# Mutating a helical minibinder against a Thermoplasmata methyltransferase domain protein

The starting design is a 63-residue, three-helix minibinder that lies mainly against the N-terminal helical region of its target, a methyltransferase type 12 domain-containing protein from Thermoplasmata.

Target sequence: MVEKLARKLAGLSFIVWEYISTYSPNLAEVVINNYSKPVIKKEIDVVKIKKEDKFIQIGCGSMPYTSFIIAELTGADVVGIDVDLVAVKNAKKYVQRYKKNPSTRIRIMFGDGVNHDLSGFDVIMVSLGVEALEEVFENIMKTAKSDARIIFRNISRYDPRGIVPEDFVIKKILRHPFFWESVILSKRLNRDA

Starting binder: KKFSPEYRQKAVDAIIRIVLNSPGPRAAFDEFMKLVERVQKELGWTKKEAFGELALVLAAQFA

This is the structural model for those sequences.
Amino acid sequence: MVEKLARKLAGLSFIVWEYISTYSPNLAEVVINNYSKPVIKKEIDVVKIKKEDKFIQIGCGSMPYTSFIIAELTGADVVGIDVDLVAVKNAKKYVQRYKKNPSTRIRIMFGDGVNHDLSGFDVIMVSLGVEALEEVFENIMKTAKSDARIIFRNISRYDPRGIVPEDFVIKKILRHPFFWESVILSKRLNRDA
Amino acid sequence: KKFSPEYRQKAVDAIIRIVLNSPGPRAAFDEFMKLVERVQKELGWTKKEAFGELALVLAAQFA
């Protein structure tokens, strides 16, 4: 349910964004600088994303400004993956267009969060609208580092305790201005269960 | 111009209804633009003001 609503919102948002970018570039800049970037800065600060970290965004989308801004602000080694080949193609164009600093480390590639090997990453972001969310969380439990820091972007009207498996600990919830939030997770270390 | 908290909640609910009831994103955009016109009429705002505030509701989806 949450992933279906998030995907439909993303579909509308993409068209609205194309409209804004074409006819009102000043509004596009306002949205990025006043809404998107502050949210991402909060995520960076709470999760402590550093230059030495390897970061992956599962479901980076056609305009991967989250992955790009994280790479730009932190210097971390950033990977964005998506199962939609059109999204990957567009995301690569986005990075090519906006990457000015050659030392910024960002790669966009095809990948499925259900089976992508996450063992090389210190920070894992699960985007709004990722399909098969249950299977993505299972893959994080199976392949991610025991101390991986996880950012789950959620629509606020859905209680994350009903979505996030008990195998994870909810460390913090960052409420954002409209209808979404960032749920900060860690893997539960439960050897005595 | 900014929505009141109550009007913002109405706008969020309307946008959610639009995306859930539309067969695809193009149809949803057509309904979104009709919502822009409704906001203009109800609040006496320009199209730019109404569109801007409604677009900000979607800002979180610019992944």

Binder V19, F29, F32 and L58 gather around target L12, part of a hydrophobic stripe running from L5 to I20. The binder's third helix also reaches target F178 and F179. All structures and outcomes here are computed predictions, plausible but untested by experiment.

## Step 1: F62Y and A63L

Binder F62 rests against target S13, and both it and the terminal A63 form backbone hydrogen bonds to target Y65, with A63 also bonding to target T66. The variant ranks lower than the start.

The binder shifts and those bonds disappear. Y62 meets target L9 and S13, while L63 lies against target F178 and F179. The bulkier tail may no longer fit where its backbone was anchored.

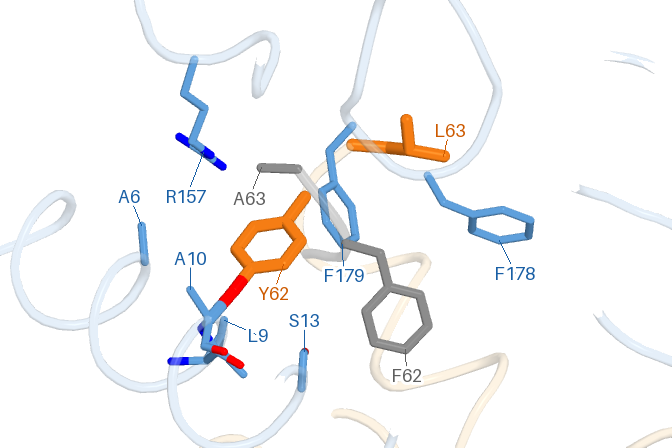
F62Y and A63L near target L9, S13, F178 and F179, with the old binder laid onto the new pose, old side chains gray, new ones orange and target residues blue. Here and below, any dashes link polar atoms that lie close in one sampled model; some don't hold up in repeat predictions, and the text doesn't count them.

## Step 2: F62V and A63M

The same binder pair, beside target S13, Y65 and T66, becomes a branched valine and a flexible methionine. This is a poorer predicted binder than the start.

Again the pose moves, leaving V62 on target L9 and M63 on target F178. These hydrophobic contacts apparently do not repay the lost backbone hydrogen bonds.

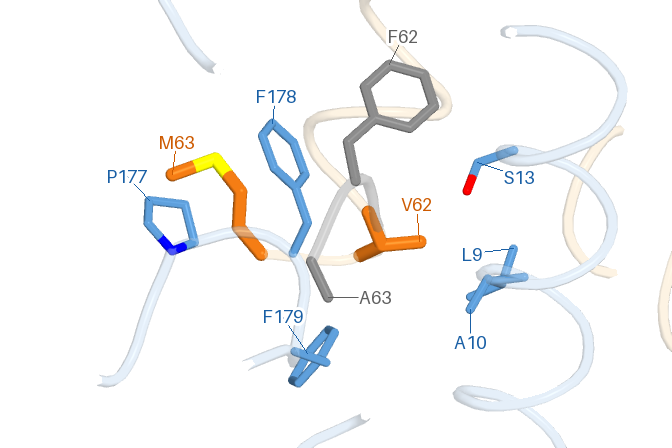
F62V and A63M near target L9, S13 and F178, with the old binder laid onto the new pose.

## Step 3: A28M and A55D

Binder A28 touches target L12, and A55 grazes target V16 and I20. With both replaced, the design ranks far lower.

No reliable pose emerges. Aspartate may bring an unpaired charge to the hydrophobic stripe, or methionine may crowd a small space.

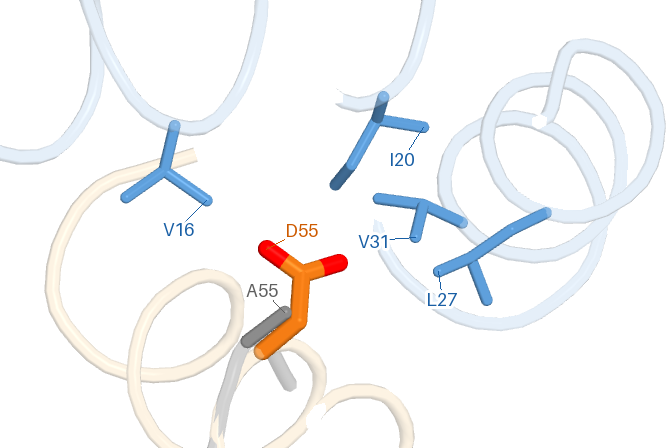
A55D near target V16, I20, L27 and V31, with the variant laid onto the earlier pose.

## Step 4: D13Y and V57Y

Tyrosines replace binder D13, which has no lasting target contact, and V57, which leans on target F178 and F179. The result is a much poorer predicted binder.

Its placement is uncertain. Tyrosine could be too large beside the two target rings, though an effect of D13Y cannot be excluded.

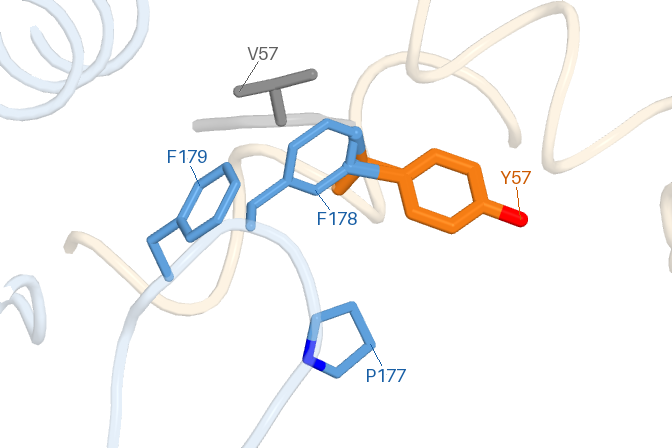
V57Y beside target P177, F178 and F179.

## Step 5: P25N and E37K

In the binder's second helix, P25 sits against target G11 and I15, while E37 has no consistent partner on the target. The variant ranks higher and becomes the best design so far, so both mutations carry forward.

N25 keeps proline's contacts and hydrogen-bonds to target E131 through both side chain and backbone. The pose shifts: binder R26 forms a salt bridge with target D84, M33 meets target Y19, and K47 hydrogen-bonds to that tyrosine. Binder R8, V12 and A28 give up their packing.

Unlike proline, asparagine has backbone and side-chain NH groups to offer a carboxylate. That is a likely source of the gain, although the two mutations are not tested separately.

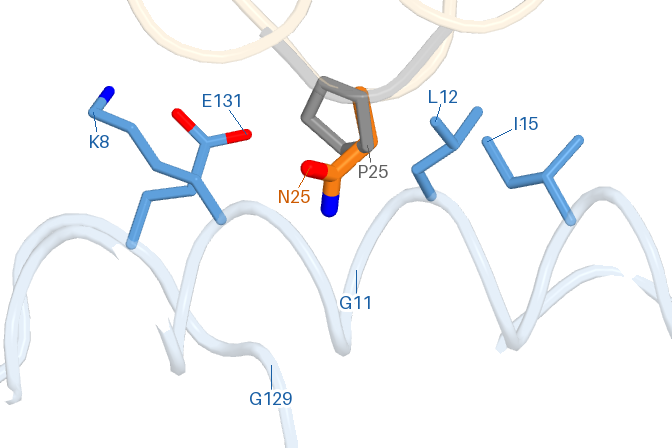
P25N near target G11, I15, G129 and E131, with the old binder laid onto the new pose.

## Step 6: A28S and F62L

In the new pose, binder A28 only brushes target L12, and F62 nestles among target L9, A10, S13 and I155. Mutating both gives a far poorer predicted binder than the step 5 design.

The variant cannot be placed with confidence. Leucine may underfill the ring's site, and serine may weaken the second helix.

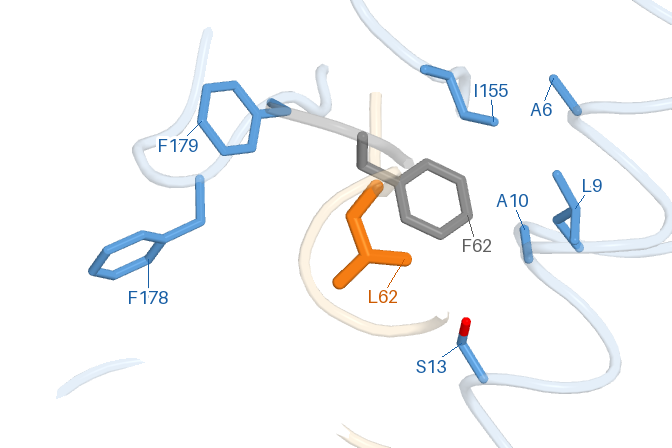
F62L among target L9, A10, S13 and I155, with the variant laid onto the earlier pose.

## Step 7: K1R and L20E

Binder K1 makes no stable contact with the target, whereas L20 lies against target L5. The ranking is essentially unchanged, and neither mutation is kept.

E20 still touches target L5, presumably through its methylene groups, so leucine seems dispensable here. Elsewhere, binder N25 loses its hold on target E131.

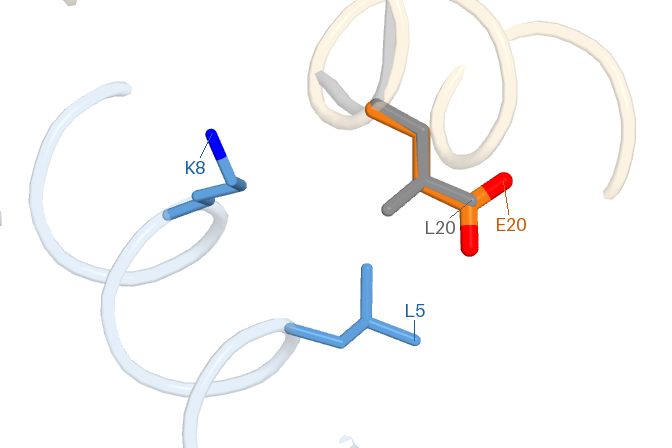
L20E beside target L5 and K8.

## Step 8: R26M and F29P

Binder R26 touches target I15 and V86 and pairs with target D84, while F29 spans target L12, I15, V16 and Y19. This variant ranks far lower.

There is no dependable pose to inspect. Methionine cannot make the salt bridge, and proline removes a broad aromatic surface while probably distorting the helix.

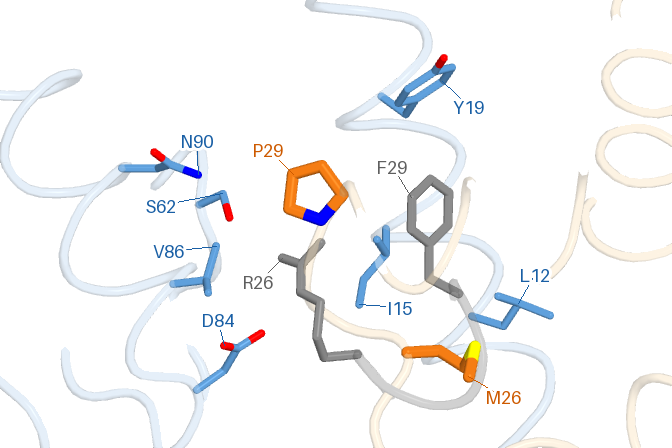
R26M and F29P near target L12, I15, Y19 and D84, with the variant laid onto the earlier pose.

## Step 9: F29R and F62M

Two binder rings are exchanged: F29, on the target stripe from L12 to Y19, and F62, by target L9, A10, S13 and I155. A much poorer predicted binder results.

The arrangement of the complex is unclear. Arginine likely suits the nonpolar stripe badly, and methionine may fill space less snugly than a rigid ring.

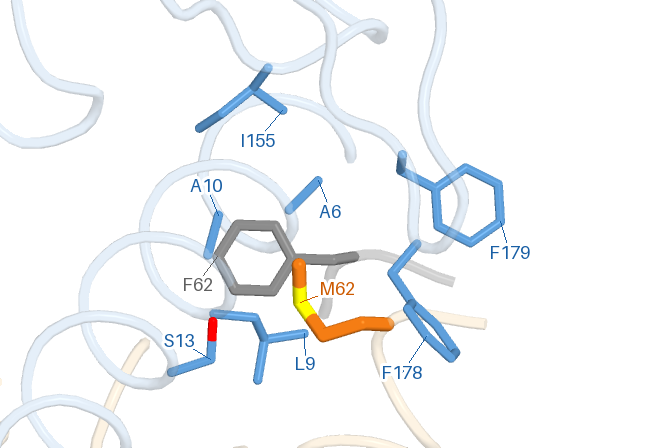
F62M among target L9, A10, S13 and I155.

## Step 10: I15F and F32D

The binder's own I15 lightly touches target L9 and L12, and its F32 presses on target L12 and V16. The pair of mutations ranks far below the best design so far.

No trustworthy pose is found. Burying aspartate against leucine and valine would be costly, and the added ring at binder position 15 might disturb the helix bundle.

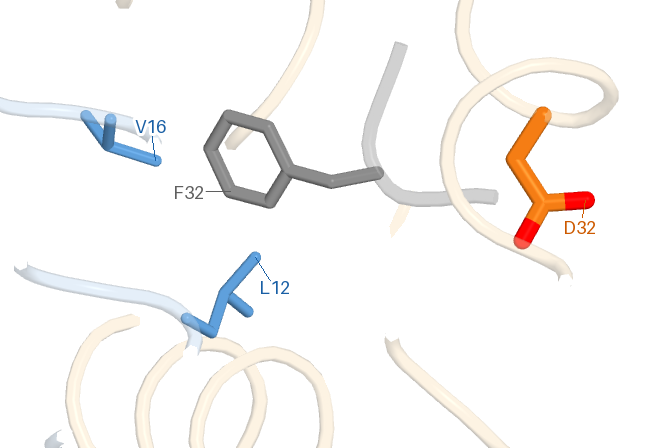
F32D beside target L12 and V16, with the variant laid onto the earlier pose.

## Step 11: L20R and R26A

Binder L20 contacts target L5, and R26 lies along target I15 and V86 while bridging to D84. The variant is a far poorer predicted binder.

Its position on the target is unresolved. As in step 8, losing the salt bridge is a plausible cause, but R20 could also be repelled by nearby target K8.

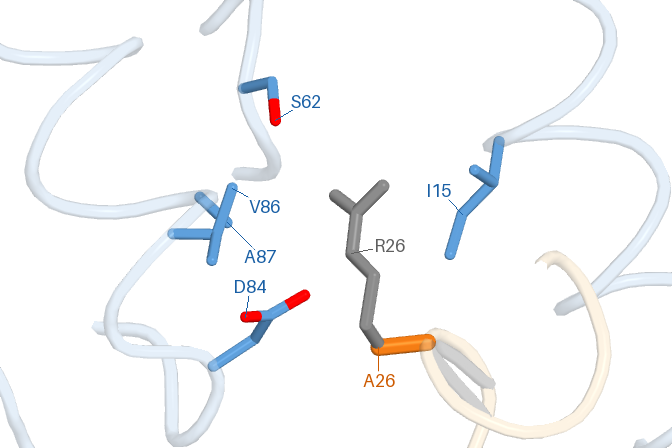
R26A near target I15, D84 and V86, with the variant laid onto the earlier pose.

## Step 12: N25S and D30K

Binder N25 touches target G11 and I15 and hydrogen-bonds to target E131, while D30 has no regular target contact. After these substitutions the design ranks much lower.

S25 stays against target G11 and I15 but misses E131, and K30 finds no partner. The pose slides, bringing binder F51 and L56 onto target L27 and V31 but undoing the R26 salt bridge and the M33 and K47 contacts with target Y19. Serine may be too short to secure the earlier arrangement, though the charge reversal could contribute.

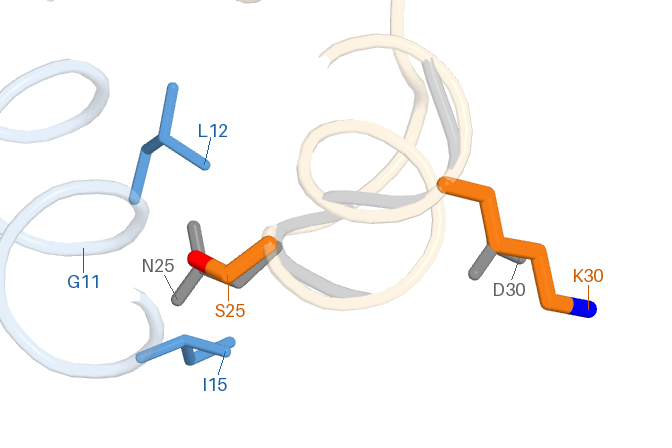
N25S and D30K with target G11, L12 and I15, the old binder laid onto the new pose.

## Step 13: L58F and F62E

Binder L58 fits against target L9, L12 and S13, next to F62 on target L9, A10, S13 and I155. Changing both yields a much poorer predicted binder.

No convincing pose appears. Phenylalanine may overfill the leucine's space, while glutamate would put a charge in a largely nonpolar site.

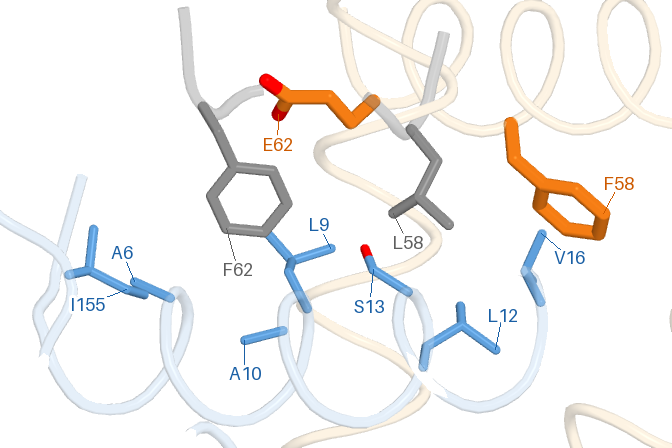
L58F and F62E near target L9, L12, S13 and I155, with the variant laid onto the earlier pose.

## Step 14: L20E and V57A

Binder L20 rests on target L5, and V57 has no persistent target contact in the current pose. The variant ranks far higher and becomes the best design so far, with both mutations kept.

E20 remains on target L5, and A57 makes no lasting contact. Binder F62 gains target F179 as A63 leaves it, and N25 releases target I15. These small changes do not explain so large a gain. Since L20E with K1R makes little difference, V57A or its combination with E20 may matter, perhaps because alanine favors a helix more than valine does.

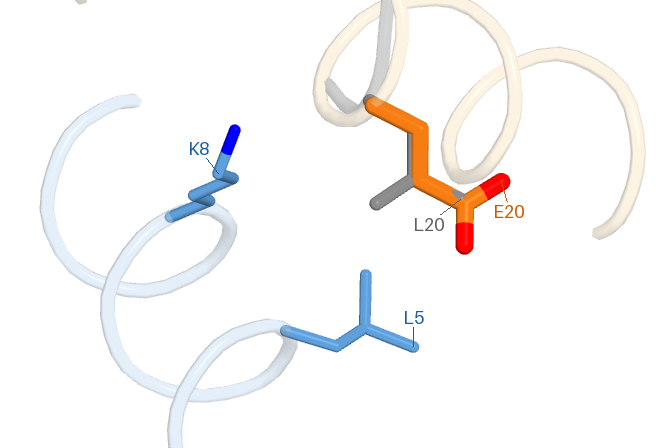
L20E next to target L5 and K8.

## Step 15: E53Q and F62L

Binder E53 has no firm target contact, and F62 now touches target L9, A10, I155 and F179. This is a poorer predicted binder than the step 14 design, and it is set aside.

Q53 gains no contact, and L62 keeps the ring's partners except target I155. Binder N25 regains target I15 but loses hydrogen bonds to target G129 and E131. Leucine probably has too little reach for this site, though E53Q may share responsibility.

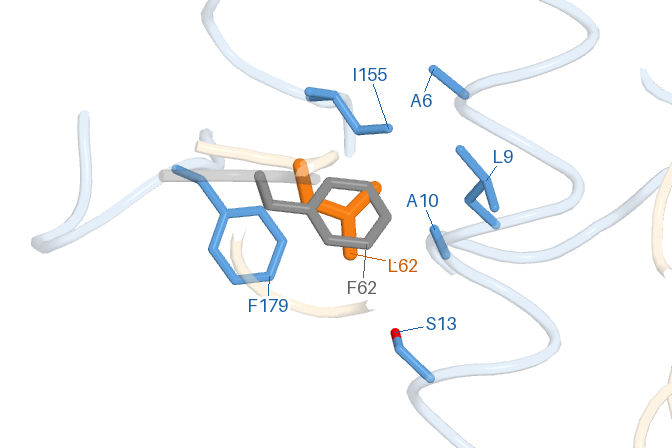
F62L among target L9, A10, I155 and F179.

## The final design

The best design overall comes from step 14 and carries L20E, P25N, E37K and V57A. It is a far better predicted binder than the start, with a confidently modelled interface.

Final binder: KKFSPEYRQKAVDAIIRIVENSPGNRAAFDEFMKLVKRVQKELGWTKKEAFGELALALAAQFA

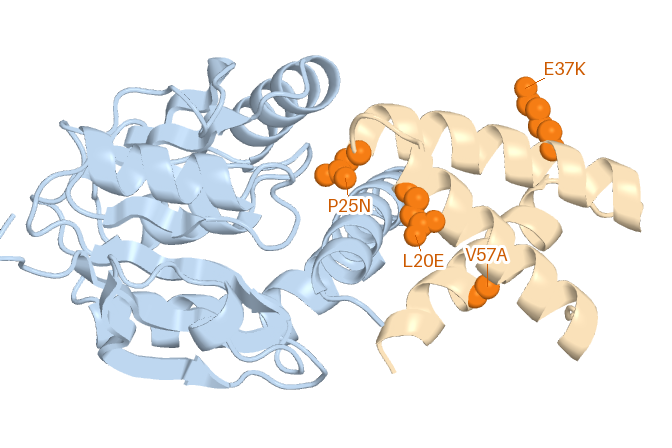
The final complex, with the target pale blue, the binder pale orange and side chains that differ from the start as orange spheres.

## What this target wants from a binder

Because every step pairs two mutations, preferences at single positions are inferences. The predictions favor hydrophobic cover for the target stripe of L9, L12, I15, V16 and Y19, supplied by aromatic binder F29, F32 and F51 and by nonpolar V19, M33 and L58. They also favor phenylalanine at binder position 62, reaching target I155 and F179, as every variant that replaces it ranks lower.

At the rim, the favored partners are polar: binder N25 for target G129 and E131, R26 for target D84, and K47 for target Y19. Glutamate at binder position 20 does well together with a small alanine at 57.

The predictions argue against charges at binder positions 29, 32, 55 and 62, proline in place of F29, extra bulk at 28, 57, 58 or 63, and removal of the N25 amide or the R26 charge.